A nanobody against the sulfurtransferase complex subunit TusB

The target, TusB: MLHTLMKSPYFIDLDTMFLMVDLNDDIIMLQDGVIFAVDENFVLTYKSYINIIYILKEDLEARGLKNINSSFKVINYIQFVQLTFKHTTQMNW

The starting nanobody, numbered sequentially along the chain: QVQLVESGGALVQPGGSLRLSCAASGFIAFFYDMRWYRQAPGKEREWVAGMRSGGGGTSYEDSVKGRFTISRDDARNTVYLQMNSLKPEDTAVYYCNVYENRDYWGQGTQVTVSS

Here is the predicted structure of the unmutated complex.
């Protein structure tokens, strides 16, 4: 399952989201969801999940966000389309 | 279906270099952890090098650090192992590996380092 994060940290129950993440799931941060990448509390609290988190490069650049943790997997739009083919189901948060 | 095909194994002299290839099909290798293992005669298969999914970095077994480099070509869906400063101890069958609900292995490619 691909978990899609499109909203800023204020609007999401992260504990519930991470309880629903299974072994073969991936997470993609899009739009305002990319703001989590510079949120120090998020990075510290969910450190063990960061290696399954993808971030859309175009959305980072559009917001001028830099110096993100290197464990995040930054991908371009072509790679994002390819990631959607890896998963048969999606859940939006 | 998932398939891995290794190639590039050869007989080389100590100090020599060799590049192994792992051609992947049935999945997009960029999104999976890709690994090289080796098995010498009479020994268990041992991990050599890994490349994490999504550009997440590389790691190496201590005895090969600085001599071996794992890399990939996303357009060819292929992972490489560049082996430099080869030693007789590197003699083994080298296997490519991916985990997708279970382990998938290639057929292996023989590397022999001998005078």
């Amino acid at each position: 399952m691909l978990h899609t994060l499109m909203k800023s940290p204020y609007f999401i129950d992260l504990d519930t989201m991470f309880l629903m993440v299974d072994l073969n799931d991936d997470i993609i941060m899009l739009q305002d969801g990319v703001i989590f990448a510079v949120d120090e509390n998020f990075v510290l609290t969910y450190k063990s999940y960061i290696n399954i988190i993808y971030i859309l490069k175009e959305d980072l650049e559009a917001r001028g966000l830099k110096n993100i943790n290197s464990s995040f997997k930054v991908i371009n739009y072509i790679q994002f389309v390819q990631l959607t083919f890896k998963h048969t189901t999606q859940m939006n948060w | 279906q998932v398939q891995l095909v290794e190639s590039g194994g050869a007989l080389v002299q100590p100090g020599g270099s060799l590049r192994l290839s792992c051609a992947a099909s049935g999945f997009i290798a960029f999104f999976y952890d890709m690994r090289w293992y080796r098995q010498a005669p009479g020994k268990e298969r041992e991990w050599v090098a890994g490349m994490r999914s999504g550009g997440g970095g590389t790691s190496y077994e201590d005895s090969v650090k600085g001599r071996f480099t794992i890399s990939r070509d996303d357009a060819r869906n292929t992972v490489y192992l560049q082996m430099n400063s080869l030693k007789p101890e590197d003699t083994a069958v080298y296997y490519c590996n991916v985990y997708e609900n279970r382990d998938y292995w290639g057929q292996g490619t023989q590397v022999t380092v001998s005078s």

All structures and effects described here are predictions, obtained by comparing computed models of the complex, and none is a measurement.

The first design carries Phe31→Leu in the nanobody's CDR1, where the phenylalanine rests against the target's Tyr54, Gln79, Gln82 and Leu83. In silico, its affinity is on par with that of the starting sequence, which remains the working design. Leucine keeps Gln82 and Leu83, gives up Tyr54 and Gln79, and engages the target's Lys86 through packing and a backbone hydrogen bond. An aromatic ring thus seems dispensable here.

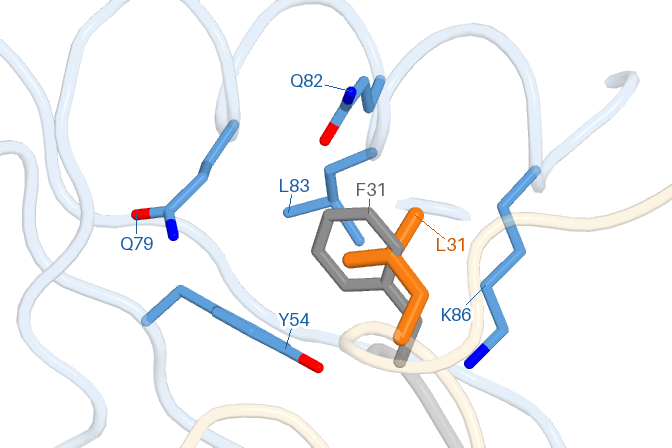
Phe31→Leu beside the target's Tyr54, Gln79, Gln82, Leu83 and Lys86, with the old side chain gray, the new one orange and target residues blue. Here and below, any dashes link polar atoms that lie close in one sampled model; the description keeps to bonds found in a majority of the models.

The next design combines Arg52→Ser, Ser53→Lys and Gly55→Ser in CDR2. Arg52 grazes the target's Asn51, Ser53 hydrogen-bonds to its Lys73, and Gly55 has no lasting contact. With these mutations, predicted binding is enhanced, and this becomes the working design. Lys53 forms a salt bridge with the target's Asp26, lies against Ile52 and bonds to Lys73 through the backbone, though it also approaches the like-charged Lys86. Neither new serine holds a contact, so the lysine is the likeliest contributor, but its effect is not isolated.

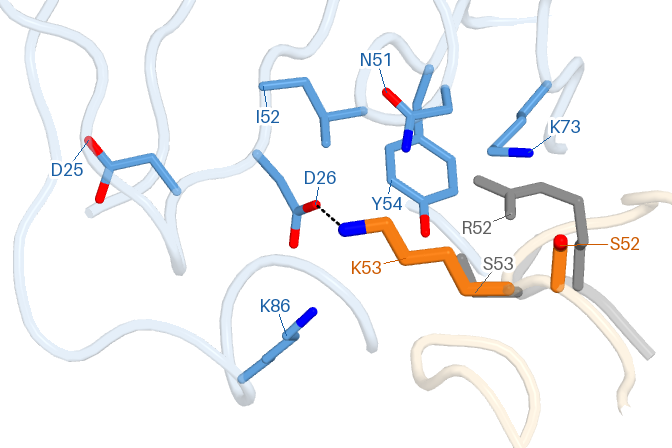
Ser53→Lys and Arg52→Ser, with the target's Asp26, Asn51, Ile52, Lys73 and Lys86.

Phe30→Leu and Tyr32→Phe in CDR1 are then joined by Tyr99→Phe in CDR3. On the target, Phe30 touches Ile75 and Gln79, Tyr32 leans on Lys86, and Tyr99 just reaches Asn24. Should these mutations be made, recognition is expected to continue essentially unaltered, so they are not kept. Leu30 shifts to the target's Tyr54 and Lys73, Phe32 still meets Lys86, and Phe99 has no stable partner. Both tyrosine hydroxyls appear to matter little.

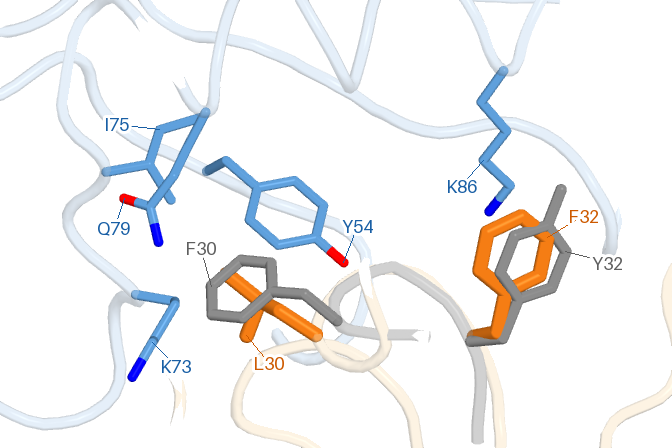
Phe30→Leu and Tyr32→Phe, with the target's Tyr54, Lys73, Ile75, Gln79 and Lys86.

Lys53→Glu reverses the charge of the nanobody residue that pairs with the target's Asp26 and touches Ile52 and Lys73. Computed affinity falls far below that of the working design, and the mutation is dropped. No reliable complex is modelled. Plausibly, the loop in this sequence cannot make up for exchanging a salt bridge for repulsion from Asp26.

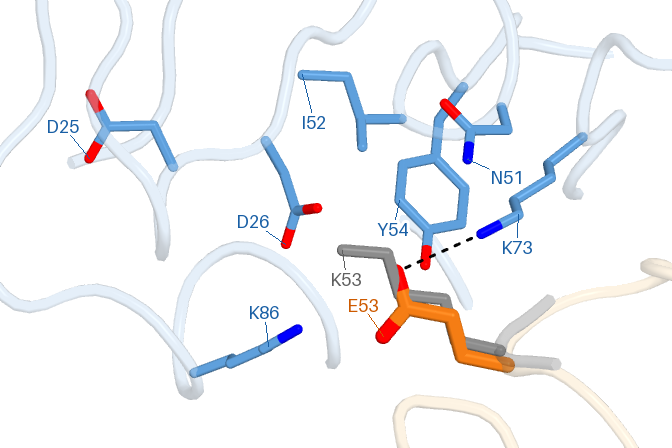
Lys53→Glu, with the target's Asp26, Ile52, Lys73 and Lys86.

Ser55→Ala removes a hydroxyl from a CDR2 residue with no persistent target contact. In its presence, modelled binding appears unaffected, and serine stays. Alanine makes no contact either, which probably explains the indifference.

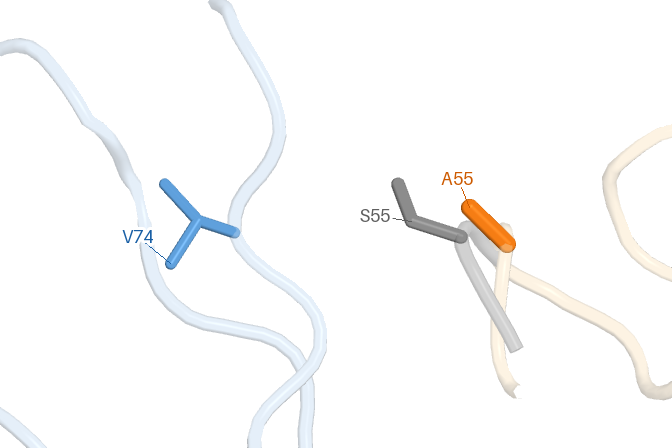
Ser55→Ala, with the target's Val74.

Another design brings together Ile28→Phe, Gly54→Asn and Tyr99→Arg, one in each CDR. Ile28 sits against the target's Gln82, Gly54 brushes Tyr54 and Lys73, and Tyr99 skims Asn24. If all three are made, recognition is predicted to deteriorate, and the working design stands. The binding geometry becomes uncertain. Added bulk at position 28 or 54 could be responsible, as could the new charge at 99.

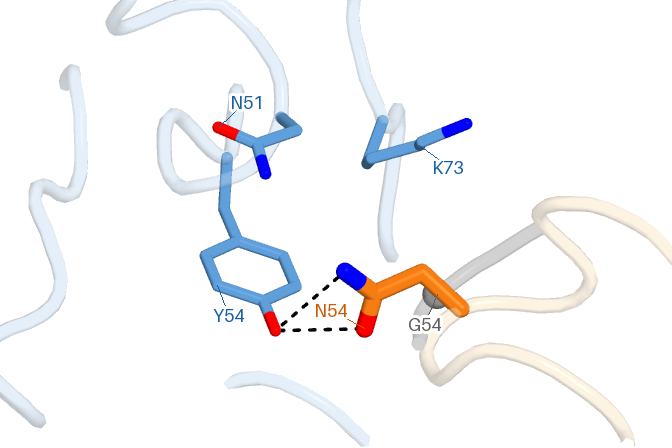
Gly54→Asn, with the target's Asn51, Tyr54 and Lys73.

Phe31→Trp enlarges the nanobody ring that lies among the target's Tyr54, Gln79, Gln82 and Leu83, at a position whose backbone now bonds to Lys86. In silico, affinity declines sharply, and the mutation is set aside. The model finds no dependable placement for the nanobody. A site that accepts phenylalanine or leucine may simply be too tight for an indole.

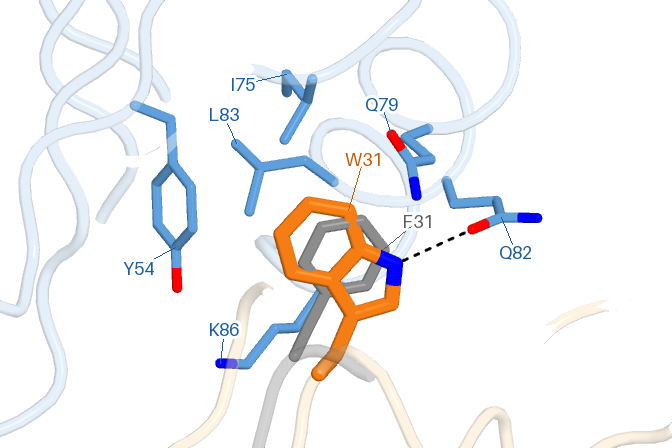
Phe31→Trp, with the target's Tyr54, Ile75, Gln79, Gln82, Leu83 and Lys86.

Phe31→Pro replaces the same ring, with the same contacts, by a short cyclic side chain. With proline present, predicted binding is greatly diminished, and Phe31 is retained. Again no trustworthy complex emerges. Proline probably cannot reach far enough to fill the site, and it may bend the backbone away from the target's Lys86.

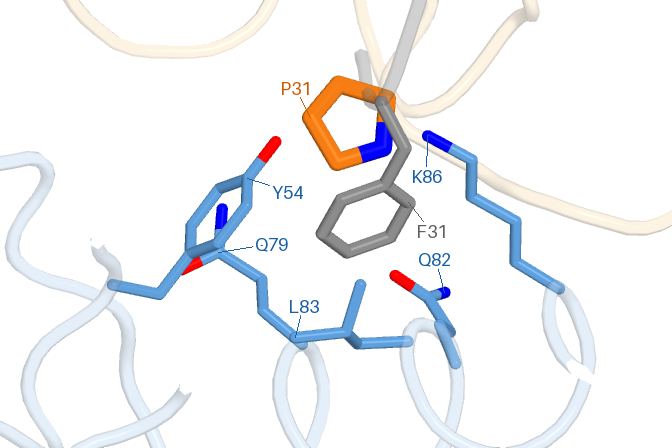
Phe31→Pro laid onto the working design's pose, with the target's Tyr54, Gln79, Gln82, Leu83 and Lys86.

Phe31→Leu returns, accompanied by Ile28→Pro and Gly57→Ser. Phe31 occupies the site just described, Ile28 contacts the target's Gln82, and Gly57 in CDR2 has no regular partner. Should these be made, recognition is expected to improve, and all three pass into the working design. Pro28 keeps Gln82, Leu31 fits against Tyr54, Gln82, Leu83 and Lys86 with the backbone bond intact, and Ser57 remains free. The nanobody's Phe30 and Gly54 now engage the target's Tyr54, and Lys53 bonds to the backbone of Asp25, while contacts from Phe30 to Ile75 and from Lys53 to Lys73 lapse. Leucine alone was neutral in the starting sequence, so the gain may depend on the combination, perhaps with proline stiffening CDR1.

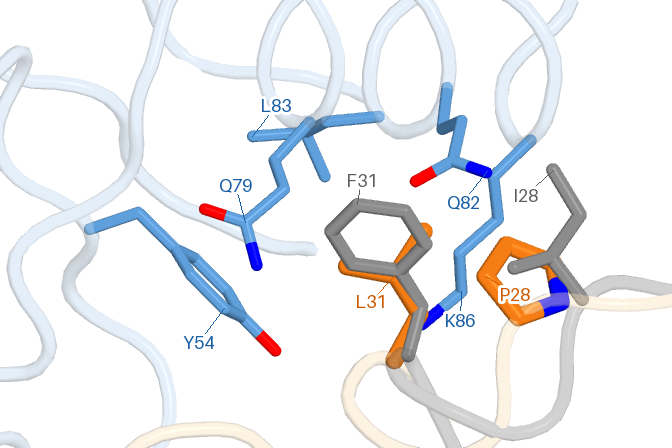
Phe31→Leu and Ile28→Pro, with the target's Tyr54, Gln79, Gln82, Leu83 and Lys86.

Leu31→Ile, Tyr32→Ser and Gly54→Pro follow. Leu31 and Tyr32 both press on the target's Lys86, the leucine also on Tyr54, Gln82 and Leu83, while Gly54 makes a backbone hydrogen bond to Tyr54. Computed affinity drops steeply, and none is adopted. The complex is too uncertain to yield contacts. Branching nearer the backbone at 31, loss of the ring at 32 and a constrained backbone at 54 are all possible causes.

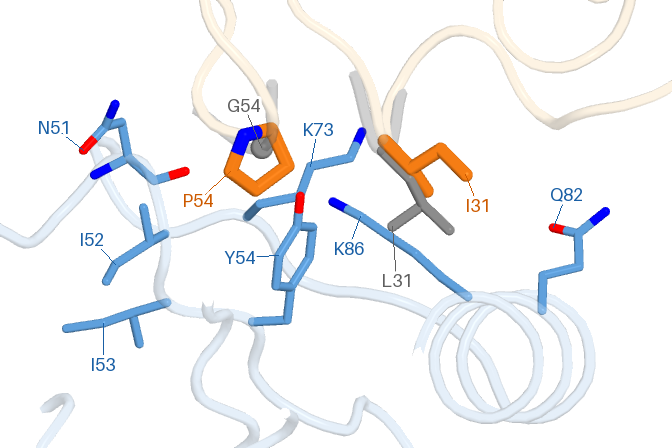
Leu31→Ile and Gly54→Pro laid onto the working design's pose, with the target's Asn51, Tyr54, Lys73, Gln82 and Lys86.

Phe30→Thr alters a CDR1 residue that packs against the target's Tyr54 and Gln79 and bonds to Tyr54 through the backbone. In the presence of threonine, modelled binding appears much weaker, so phenylalanine stays. No well-defined complex is obtained. Since leucine was tolerated in an earlier combination, the likely need is for a sizeable nonpolar side chain, which threonine does not supply.

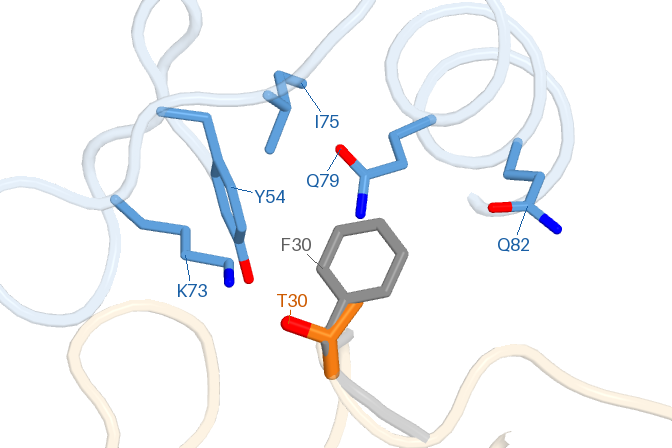
Phe30→Thr laid onto the working design's pose, with the target's Tyr54, Lys73, Ile75, Gln79 and Gln82.

Pro28→Gln, Phe30→Met and Tyr32→Glu all fall in CDR1, where the existing residues meet, respectively, the target's Gln82, its Tyr54 and Gln79, and its Lys86. Should they be made, recognition is predicted to deteriorate severely, and they are discarded. The nanobody has no convincing placement. Replacing three rings with flexible chains may cost both shape and packing, and any attraction between Glu32 and the target's Lys86 seems insufficient to compensate.

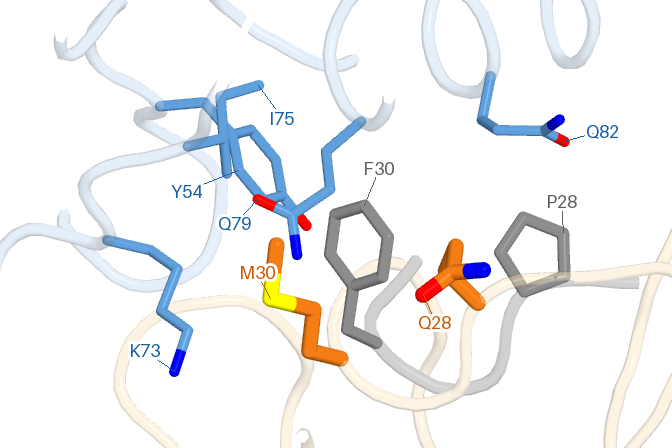
Phe30→Met and Pro28→Gln, with the target's Tyr54, Lys73, Ile75, Gln79 and Gln82.

The next design restores two starting residues through Pro28→Ile and Ser52→Arg, and adds Lys53→Gly. Pro28 contacts the target's Gln82, Ser52 lightly touches Asn51, and Lys53 engages Asp25, Asp26 and Ile52. In silico, affinity declines heavily, leaving the working design unchanged. No credible pose results. Glycine offers no side chain for packing or charge pairing, a plausible cause, though the reversions may share the blame.

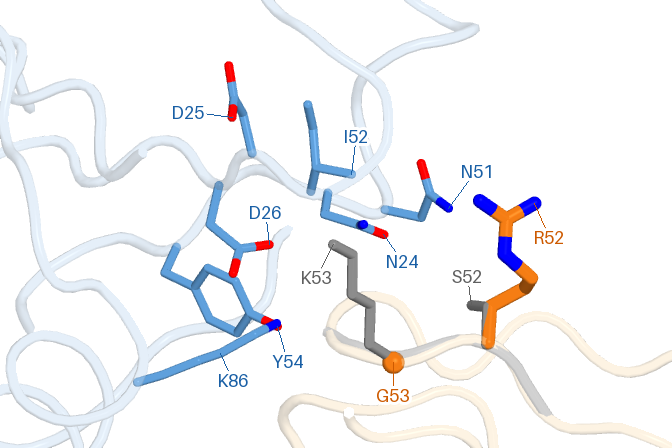
Lys53→Gly and Ser52→Arg laid onto the working design's pose, with the target's Asp25, Asp26, Asn51, Ile52 and Lys86.

Ser52→His, Lys53→Arg and Gly54→Leu enlarge three consecutive CDR2 residues. The serine borders the target's Asn51, the lysine meets Asp25, Asp26 and Ile52, and the glycine bonds to Tyr54. With these mutations, predicted binding is strongly diminished, and they are not carried forward. The model cannot settle on a complex. Arginine preserves the charge, so crowding of a closely apposed loop is a reasonable suspicion.

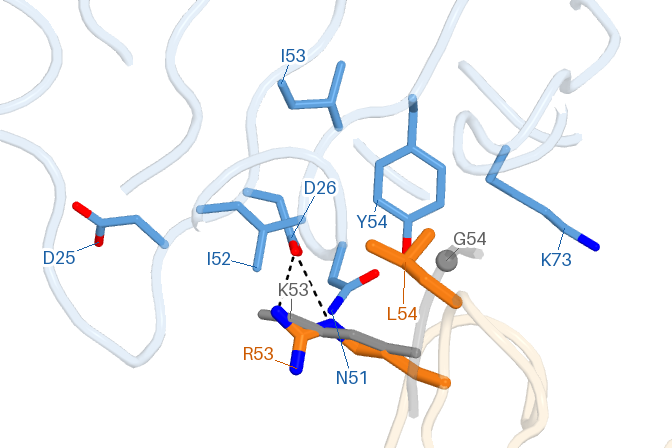
Lys53→Arg and Gly54→Leu, with the target's Asp25, Asp26, Asn51, Ile52, Tyr54 and Lys73.

Ala29→Val changes a CDR1 residue that has no sustained contact with the target. Should it be made, recognition is expected to improve, and valine enters the working design. Val29 itself makes no lasting contact, but the neighboring Phe30 adds packing against the target's Lys73 and Ile75. The effect is presumably indirect, with the branched side chain steadying the loop or repositioning that ring.

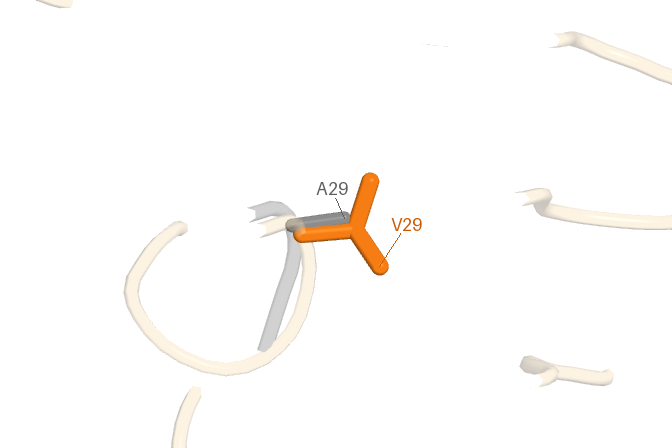
Ala29→Val, with no target residue close enough to be drawn.

Lys53→Glu is now tried together with Asp33→Glu in CDR1 and Glu100→Ile in CDR3. Lys53 contacts the target's Asp25, Asp26 and Ile52 and lies near Lys86, whereas Asp33 and Glu100 have no steady partners. Computed affinity improves, and this becomes the working design. Glu53 remains uncomfortably near Asp26, but keeps Ile52, hydrogen-bonds to Tyr54 and forms a salt bridge with Lys86. The nanobody's Ser52 also packs against and bonds to the target's Asn51. Position 53 evidently lies between opposite charges and can pair with either. Glu33 and Ile100 stay out of contact, so the contacts do not reveal whether they or the intervening mutations allow a glutamate that fared so poorly alone.

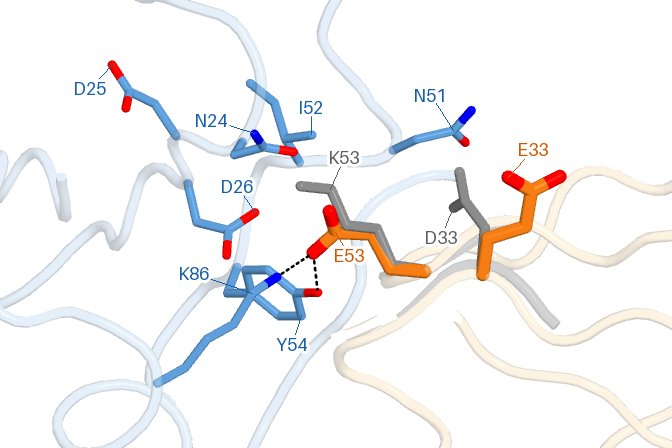
Lys53→Glu and Asp33→Glu, with the target's Asp26, Asn51, Ile52, Tyr54 and Lys86.

This last design is the best overall, with a confidently modelled interface and far better predicted binding than the start: QVQLVESGGALVQPGGSLRLSCAASGFPVFLYEMRWYRQAPGKEREWVAGMSEGSGSTSYEDSVKGRFTISRDDARNTVYLQMNSLKPEDTAVYYCNVYINRDYWGQGTQVTVSS

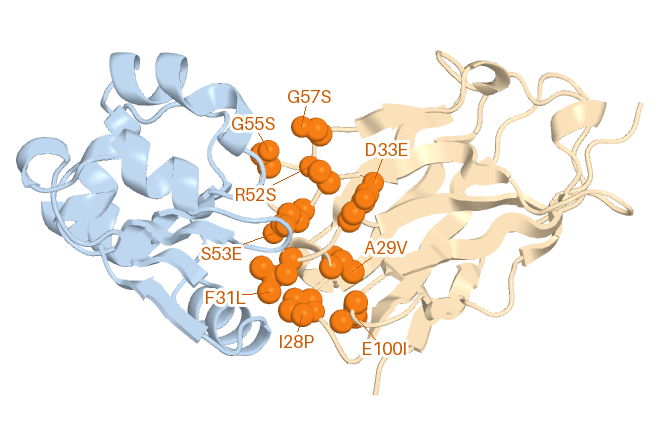
The final complex, with the target pale blue, the nanobody pale orange and the side chains that differ from the start as orange spheres.

The predictions favor a binder whose CDR1 lays nonpolar side chains across the target's strand residues Tyr54, Lys73 and Ile75 and its helical residues Gln79, Gln82, Leu83 and Lys86. Position 30 suits a sizeable hydrophobic residue such as phenylalanine, and position 31 suits leucine or phenylalanine, while threonine at 30 and tryptophan or proline at 31 are strongly disfavored. Proline at 28, valine at 29 and an aromatic ring at 32 complete the preferred loop, though only the valine is tested on its own.

In CDR2, the predictions favor small residues around one long, charged side chain. In the final model, serines at 52, 55 and 57 hydrogen-bond to the target's Asn51, and Gly54 bonds to its Tyr54; every design replacing that glycine fares worse, although always alongside other mutations. The framework adds a salt bridge from Asp74 to the target's Lys73, despite the binder's Arg72 nearby. Position 53 should rest on the target's Ile52 and find a charged partner, Asp26 for lysine or Lys86 for glutamate, and the preferred charge appears to depend on the rest of the nanobody.